# Lecture Notes: Minibinder Design Against a PadR Family Regulator

The target is a DNA-binding PadR family transcriptional regulator from Actinomycetes.

Target sequence: MKQSDSDGLIRPVSVVVLGLLETTGPQTSYELWRNVELSVSYFWQVAKSQLYAEPQRLERAGLVTADQEDSGRRRRTYAITGAGRDALIDWLGRPPEPAQYHDPAMLRLFFTDAAPRLATPLARQRVRELTETLQFLEQPGLGGDQPSHRRVLSWGRLTVRADLAFWRSVLDDLEDGA

Starting minibinder: SEIDETIVIIHQLMDLMLALYDEEESFEEQGDTRGARIAAAQWDLAFKREDAAQHRLKYLEAQQ

Folding the sequences together gives this model.
Amino acid sequence: MKQSDSDGLIRPVSVVVLGLLETTGPQTSYELWRNVELSVSYFWQVAKSQLYAEPQRLERAGLVTADQEDSGRRRRTYAITGAGRDALIDWLGRPPEPAQYHDPAMLRLFFTDAAPRLATPLARQRVRELTETLQFLEQPGLGGDQPSHRRVLSWGRLTVRADLAFWRSVLDDLEDGA
Amino acid sequence: SEIDETIVIIHQLMDLMLALYDEEESFEEQGDTRGARIAAAQWDLAFKREDAAQHRLKYLEAQQ
């Protein structure tokens, strides 16, 4: 169920938009989506359609502005306002809620004794997925020039390497009897 | 120019995506799950077309 706008002016997707506009400057919705893919998506899931709709909502609330020439030849570019920066900083200053950890593969593994034949394909799939994720996270220049983005990327790399090592050990254990 | 034409296409696709997002929300509020699913699928198709137009634009700008 989508969260109602009446729950508050600033939602996590609002923070992603405002934060990227603050650190990277004016952007189109397409550029916001690209920047989320390169900087946020590995720890925070944002629907593409929300990234297109949220800047318009924030504009109506006065937290961003939109710039487009009357000729229709320039893309609609959003920029953070002073009010938007204040809202971003206020949100950043609040204590974070506890992280919610939901790992569907781990849940499946936890109960795999109910159907042991499913464990090997599960582990193979996770090794493939984590290998691909690690390759993405290890791209040169991925963290850009923002120290805080690089700090979080370091966490992402460490976390995926640990997960990959775990799932490889599971797969090795299961295949030792083959 | 091809650049100007591509930018117009991108704007039209972005407008369409925003309208489809609003349609999806409207269908969800009405409890029309089929309509919402169709609007979301149409949104995804429009996005693929915009993504292609953005790549085309990057190619054209690199040729200047």

Every structure and every outcome below comes from computer modelling of the target and binder together, not from laboratory measurement.

## Variant 1: E25->I

The first template is the starting design. The substitution replaces E25, near the end of the binder's helix 1, with isoleucine. In the template, this glutamate has no lasting contact with the target.

The change is expected to reduce affinity. With I25 in place, the model no longer settles on a dependable complex, so no new contacts can be read. The old contacts don't explain the loss either. One possibility is that removing a negative charge matters, since the nearby target surface is rich in arginine. The template stays as it was.

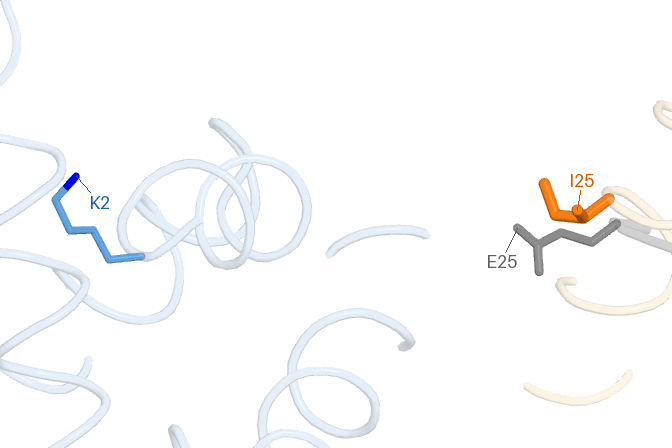
Close-up of E25->I with target residue K2; the old side chain is gray, the new one orange and the target blue. Here and below, any dashes link polar atoms that lie close in one sampled model; a bond that most other predictions lack is treated as absent in the text.

## Variant 2: H11->N, E25->L, W43->H

Three substitutions go into the starting design together. H11, in helix 1, hydrogen-bonds to the backbone of the target's G72, R74 and R75 and packs against the same loop. E25 has no steady partner. W43, in helix 2, lies against the target's K48, S49 and Y52.

Together they are expected to reduce affinity greatly, and again no reliable complex emerges. Histidine is smaller and more polar than tryptophan, so lost packing at position 43 is a plausible contributor. The variant can't separate the three effects, however, and the starting design remains the template.

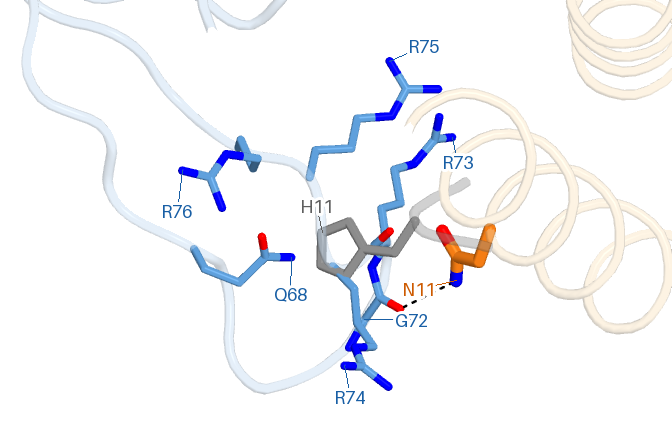
Close-up of H11->N with target residues Q68, G72, R73, R74, R75 and R76.

## Variant 3: H11->N, E50->Y, Q54->E

H11->N returns, now with two helix 2 substitutions. H11 holds the target's loop backbone as described above. E50 packs on the target's Y30 and Y52 and hydrogen-bonds to Y52. Q54 packs on Y30.

This combination is expected to enhance affinity, and all three substitutions are carried into the new template. N11 keeps a hydrogen bond to the backbone of R74 only. Y50 still packs on both tyrosines but loses the hydrogen bond to Y52. E54 stays against Y30 and adds a salt bridge with R75. That new pairing of opposite charges is the clearest gain in the contacts, though the credit belongs to the group.

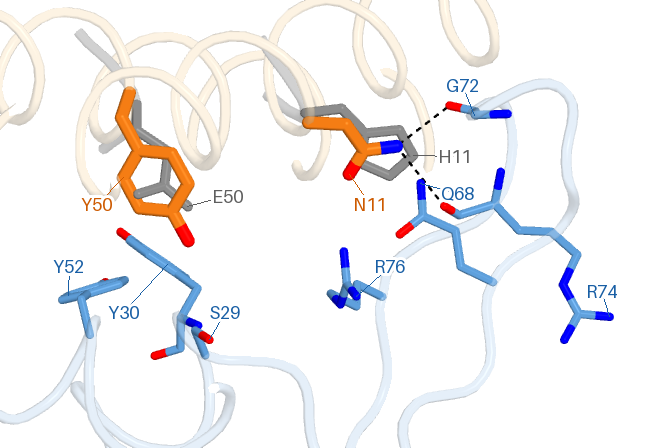
Close-up of H11->N and E50->Y with target residues S29, Y30, Y52, Q68, G72, R74 and R76.

## Variant 4: L57->Y

This single substitution is in helix 2, where L57 packs on the target's R75 in the current template. Tyrosine is larger and carries a polar hydroxyl.

A large drop in affinity is predicted. Y57 packs on R73 instead, and the whole binder shifts. N11 loses its hydrogen bond to the backbone of R74, and L18 leaves A53. The likely reason is size: the bulkier ring appears to fit only if the binder moves. The template is unchanged.

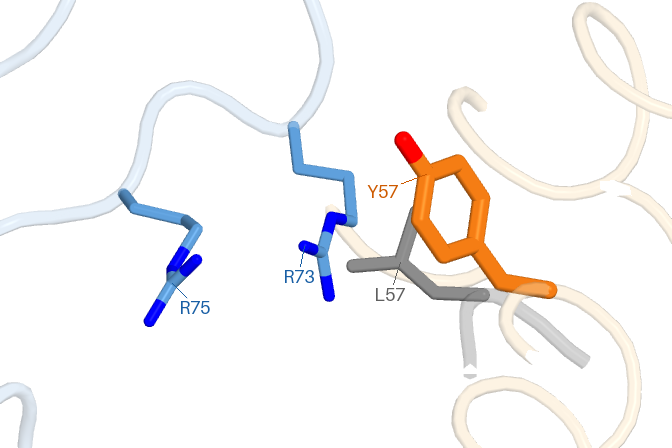
Close-up of L57->Y with target residues R73 and R75.

## Variant 5: F47->Y, L57->R

F47, in the middle of helix 2, packs on the target's K48 and Y52. L57 again starts out against R75. The pair of substitutions adds a hydroxyl at one position and a positive charge at the other.

The model expects much weaker binding and gives no trustworthy placement for the variant. An arginine at position 57 would bring positive charge towards the positively charged R75, which may contribute. The share owed to F47->Y can't be told apart, and neither substitution is kept.

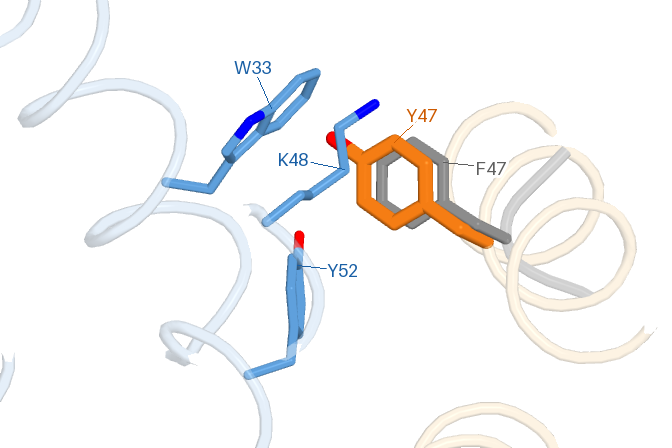
Close-up of F47->Y, laid onto the earlier design's pose, with target residues W33, K48 and Y52.

## Variant 6: D51->L, E54->Y

Both positions are in helix 2. D51 hydrogen-bonds to the target's Y30. E54 packs on Y30 and forms the salt bridge with R75.

Replacing both is expected to reduce affinity severely, with no dependable complex. Neither leucine nor tyrosine carries a negative charge, so the variant gives up the acid that pairs with R75 as well as the aspartate bonded to Y30. That is a reasonable explanation for the pair, but not for either substitution alone. The template stands.

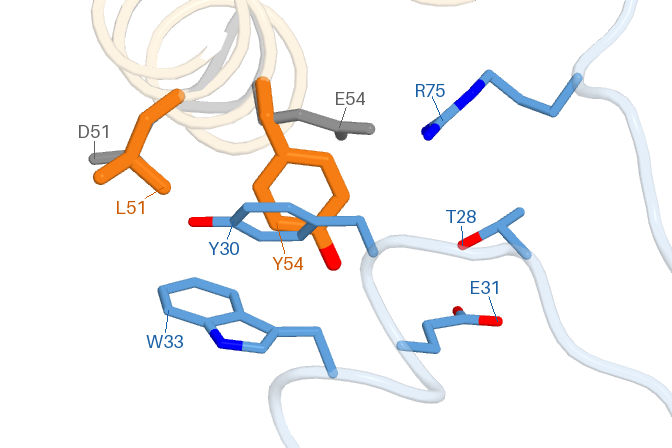
Close-up of D51->L and E54->Y, laid onto the earlier design's pose, with target residues T28, Y30, E31, W33 and R75.

## Variant 7: Y21->S, H55->Q

Y21, in helix 1, packs on the target's S49, Q50 and A53. H55, in helix 2, makes only a glancing contact with Y30.

The pair is expected to reduce affinity. Each new residue gains a hydrogen bond: S21 to the backbone of S49, and Q55 to Y30. Meanwhile, the packing by Y21 disappears, and L57 loses its contact with R75. Serine is far smaller than tyrosine, so the new hydrogen bonds probably don't make up for the lost surface. The template is retained.

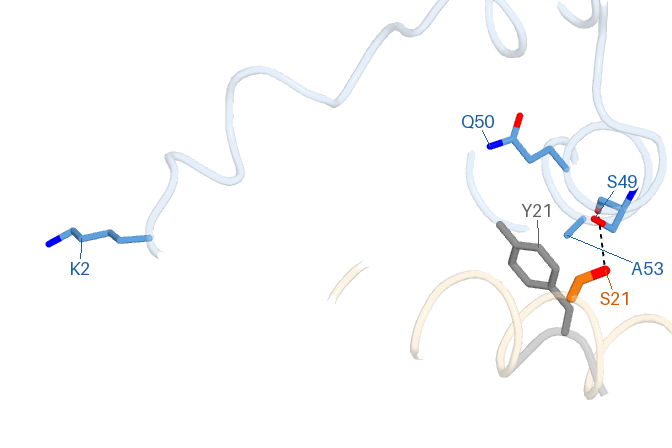
Close-up of Y21->S with target residues K2, S49, Q50 and A53.

## Variant 8: I7->E, M17->W

Both substitutions are in helix 1. I7 packs along the target's R73, R74 and R75, while M17 packs on Y52.

Predicted affinity falls sharply, and the complex can't be modelled with confidence. The I7->E half is instructive because a negative charge beside three arginines sounds attractive, yet it doesn't rescue the pair. The bulk of tryptophan at position 17 may be a problem, but the two effects are not separated. Both original residues remain.

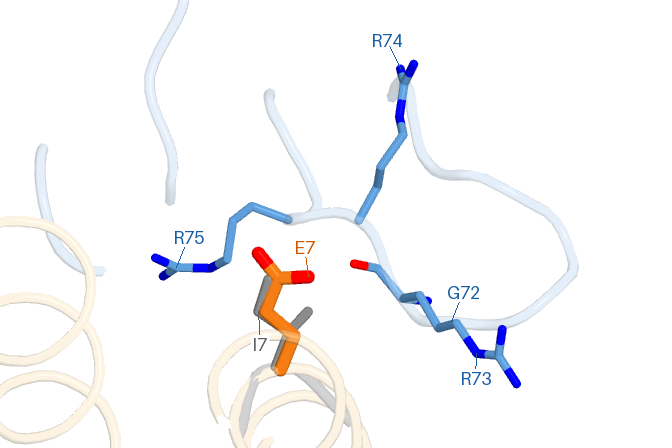
Close-up of I7->E, laid onto the earlier design's pose, with target residues G72, R73, R74 and R75.

## Variant 9: Y21->N

Position 21 is now tested alone. The template's Y21 still packs on S49, Q50 and A53 of the target.

The substitution is expected to reduce affinity by a wide margin. N21 touches only A53, and the binder shifts: N11 loses its hydrogen bond to the backbone of R74, although E54 gains a salt bridge with R73. Asparagine is smaller than tyrosine and has no aromatic ring, so lost packing is the likely cause. Y21 stays in the template.

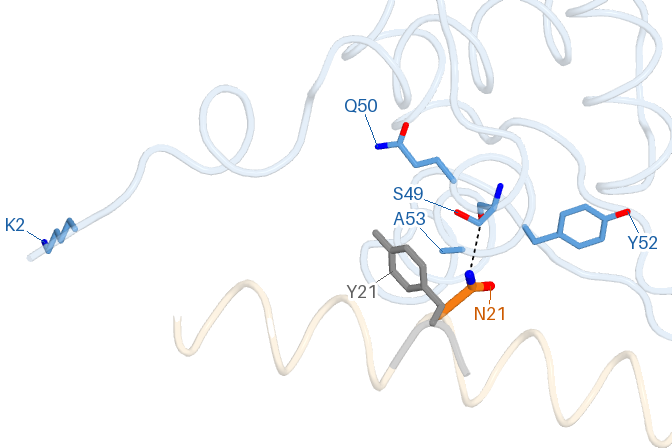
Close-up of Y21->N with target residues K2, S49, Q50, Y52 and A53.

## Variant 10: I10->R, E25->S, F47->D

In helix 1, I10 lightly touches the target's R75, and E25 forms a salt bridge with K2 in this template. In helix 2, F47 packs on K48 and Y52.

The triple substitution is expected to reduce affinity greatly, and no reliable complex results. Several changes look unfavorable: a positive charge near R75, the loss of the charge that pairs with K2, and a small acid in place of an aromatic ring. Which matters most is unknown. None is adopted.

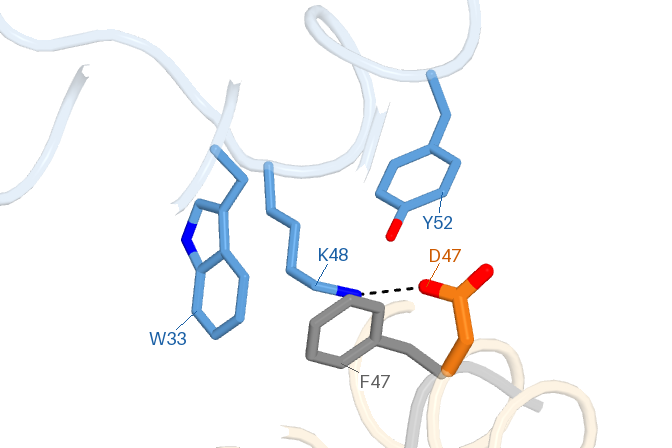
Close-up of F47->D with target residues W33, K48 and Y52.

## Variant 11: M14->E

M14, in helix 1, packs on the target's Y52. The substitution exchanges this greasy side chain for a negatively charged one.

It is expected to enhance affinity, and M14->E joins the template. E14 forms salt bridges with R75 and R76. Nearby, D15 also pairs with R76, and L18 adds contact with Q56, while L57 lets go of R75. Because this is a single substitution, the gain can be assigned to it. Charge pairing with the arginines probably outweighs the lost packing on Y52.

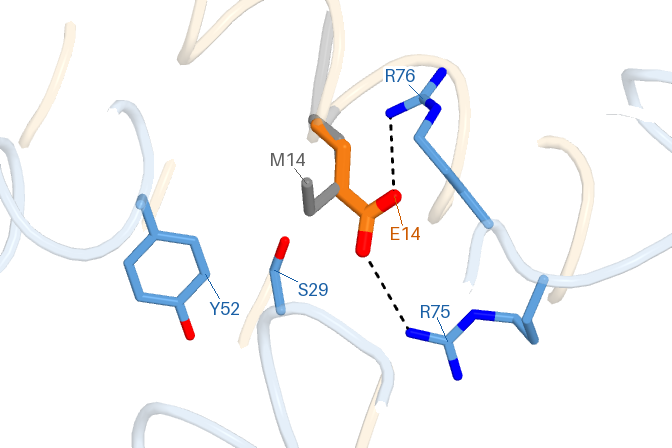
Close-up of M14->E with target residues S29, Y52, R75 and R76.

## Variant 12: E14->S, L18->A

The new E14 is replaced by serine, and L18, one turn further along helix 1, by alanine. E14 holds R75 and R76, while L18 packs on the target's A53 and Q56.

Affinity is predicted to drop substantially. S14 has no steady contact, and A18 only grazes Q56. D15 also loses its salt bridge with R76, and Y50 its hydrogen bond to the backbone of Y30. The pair removes both charge and greasy surface, either of which could be responsible. The template keeps E14 and L18.

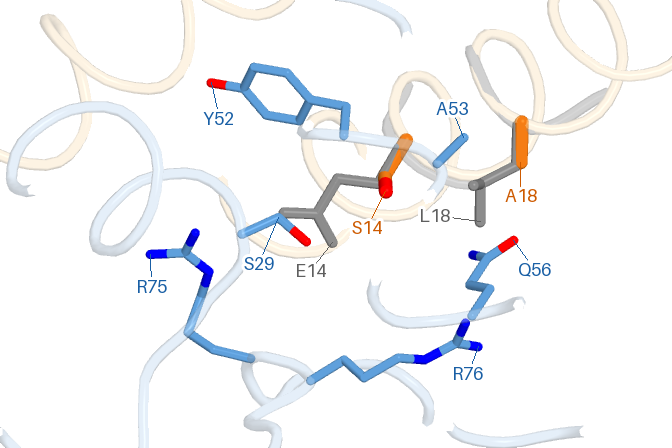
Close-up of L18->A and E14->S with target residues S29, Y52, A53, Q56, R75 and R76.

## Variant 13: A19->K, Y50->E

A19, in helix 1, has no lasting target contact. Y50, in helix 2, packs on the target's Y30 and Y52 and hydrogen-bonds to the backbone of Y30. The second substitution restores the glutamate of the starting design.

The pair is expected to enhance affinity, and both substitutions enter the template. K19 still touches nothing steadily. E50 packs on both tyrosines, hydrogen-bonds to Y52 and forms a salt bridge with R75, while D51 now packs on Y30. The added charge pairing at position 50 is the likelier source of the gain, but a contribution from K19 can't be excluded.

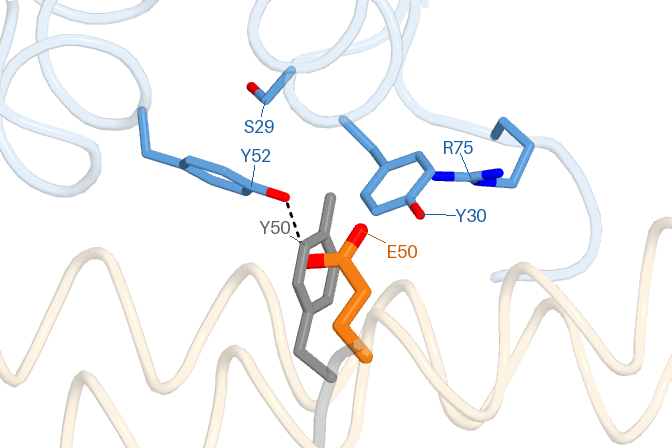
Close-up of Y50->E with target residues S29, Y30, Y52 and R75.

## Variant 14: M17->W, F47->W, E54->K

M17 packs on the target's Y52, F47 on W33, K48 and Y52, and E54 on Y30 with its salt bridge to R75. The first two substitutions add bulk, and the third reverses a charge.

This group is expected to reduce affinity greatly, with no dependable pose. A lysine at position 54 would replace attraction to R75 with repulsion, and the larger rings may not fit. The contributions remain tangled, and the template is kept.

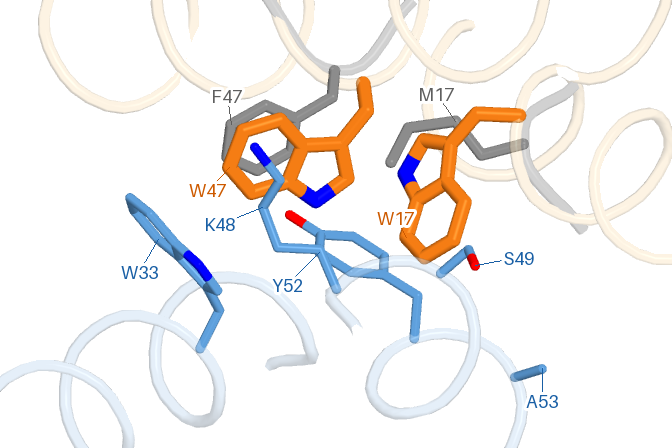
Close-up of F47->W and M17->W, laid onto the earlier design's pose, with target residues W33, K48, S49, Y52 and A53.

## Variant 15: E14->K, F47->N, E54->R

Two acids that pair with the target's arginines, E14 and E54, become basic. F47, packed on W33, K48 and Y52, becomes a small polar residue.

A steep loss of affinity is predicted, again without a reliable complex. Reversing two charges opposite R75 and R76 should turn attraction into repulsion, and asparagine offers no aromatic surface. The result suits both ideas but can't weigh them. The template does not change.

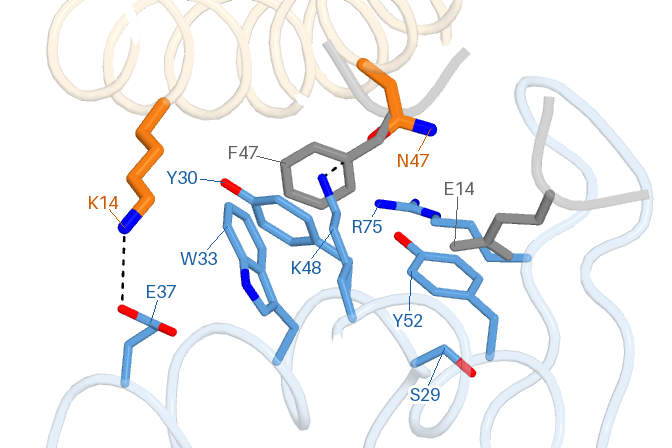
Close-up of F47->N and E14->K with target residues S29, Y30, W33, E37, K48, Y52 and R75.

## Variant 16: L57->A

Position 57 is tested alone once more. In this template, L57 only skims the target's R75.

The substitution is expected to leave affinity about the same. A57 has no steady contact, and E14 loses its salt bridge with R76 while keeping the one with R75. Since L57 contributes so little contact here, trimming it probably costs little. The template keeps leucine.

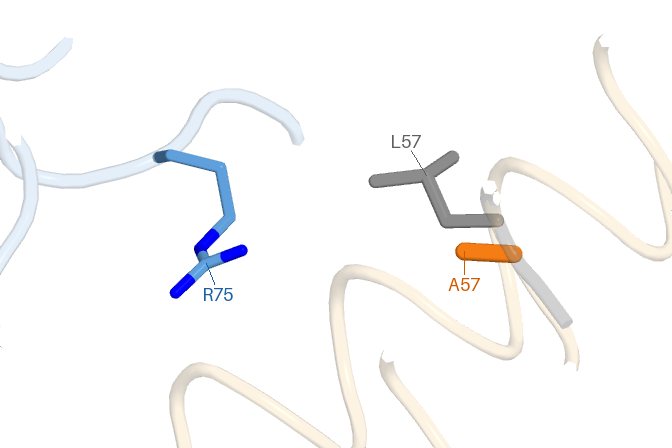
Close-up of L57->A with target residue R75.

## The best design

The best design is the template formed by A19->K and Y50->E. Relative to the start it carries H11->N, M14->E, A19->K and Q54->E, with position 50 back to glutamate. Its affinity is predicted to be far better than that of the starting design.

Final minibinder: SEIDETIVIINQLEDLMLKLYDEEESFEEQGDTRGARIAAAQWDLAFKREDAAEHRLKYLEAQQ

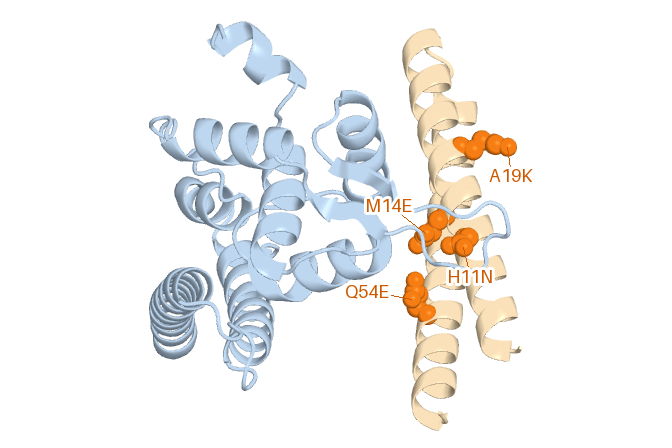
The whole final complex, with the target pale blue, the binder pale orange and the side chains that differ from the start shown as orange spheres.

## What this target wants from a binder

The predictions favor a binder that combines acids for the target's arginine loop with greasy and aromatic side chains for its helices.

Facing R75 and R76, positions 14, 50 and 54 favor glutamate. The evidence is cleanest at 14, where M14->E helps alone. At 50, glutamate returns in an improving pair, although tyrosine had entered in an improving group. At 54, glutamate arrives in an improving group, and tyrosine, lysine and arginine all appear in losing ones. Acid is not welcome everywhere, though: I7 packs along the same arginines, and I7->E belongs to a losing pair.

Against the target's helices, Y21 has the firmest support: asparagine loses alone, and serine loses in a pair. F47 looks just as important, since tyrosine, aspartate, tryptophan and asparagine all fail there, but always alongside other substitutions. W43, M17 and L18 also supply packing, and D51 bonds to Y30; their replacements have been tried only in losing combinations.

Position 57 tolerates alanine but not tyrosine, so small size seems to matter more than contact. N11 bonds to the loop backbone, yet it appears in both a losing and an improving group, so its own value is open. E25 is best left alone, although the contacts don't fully say why.

The main things to avoid are positive charge facing the arginine loop, small polar residues where aromatic rings pack, and extra bulk where the fit is already close.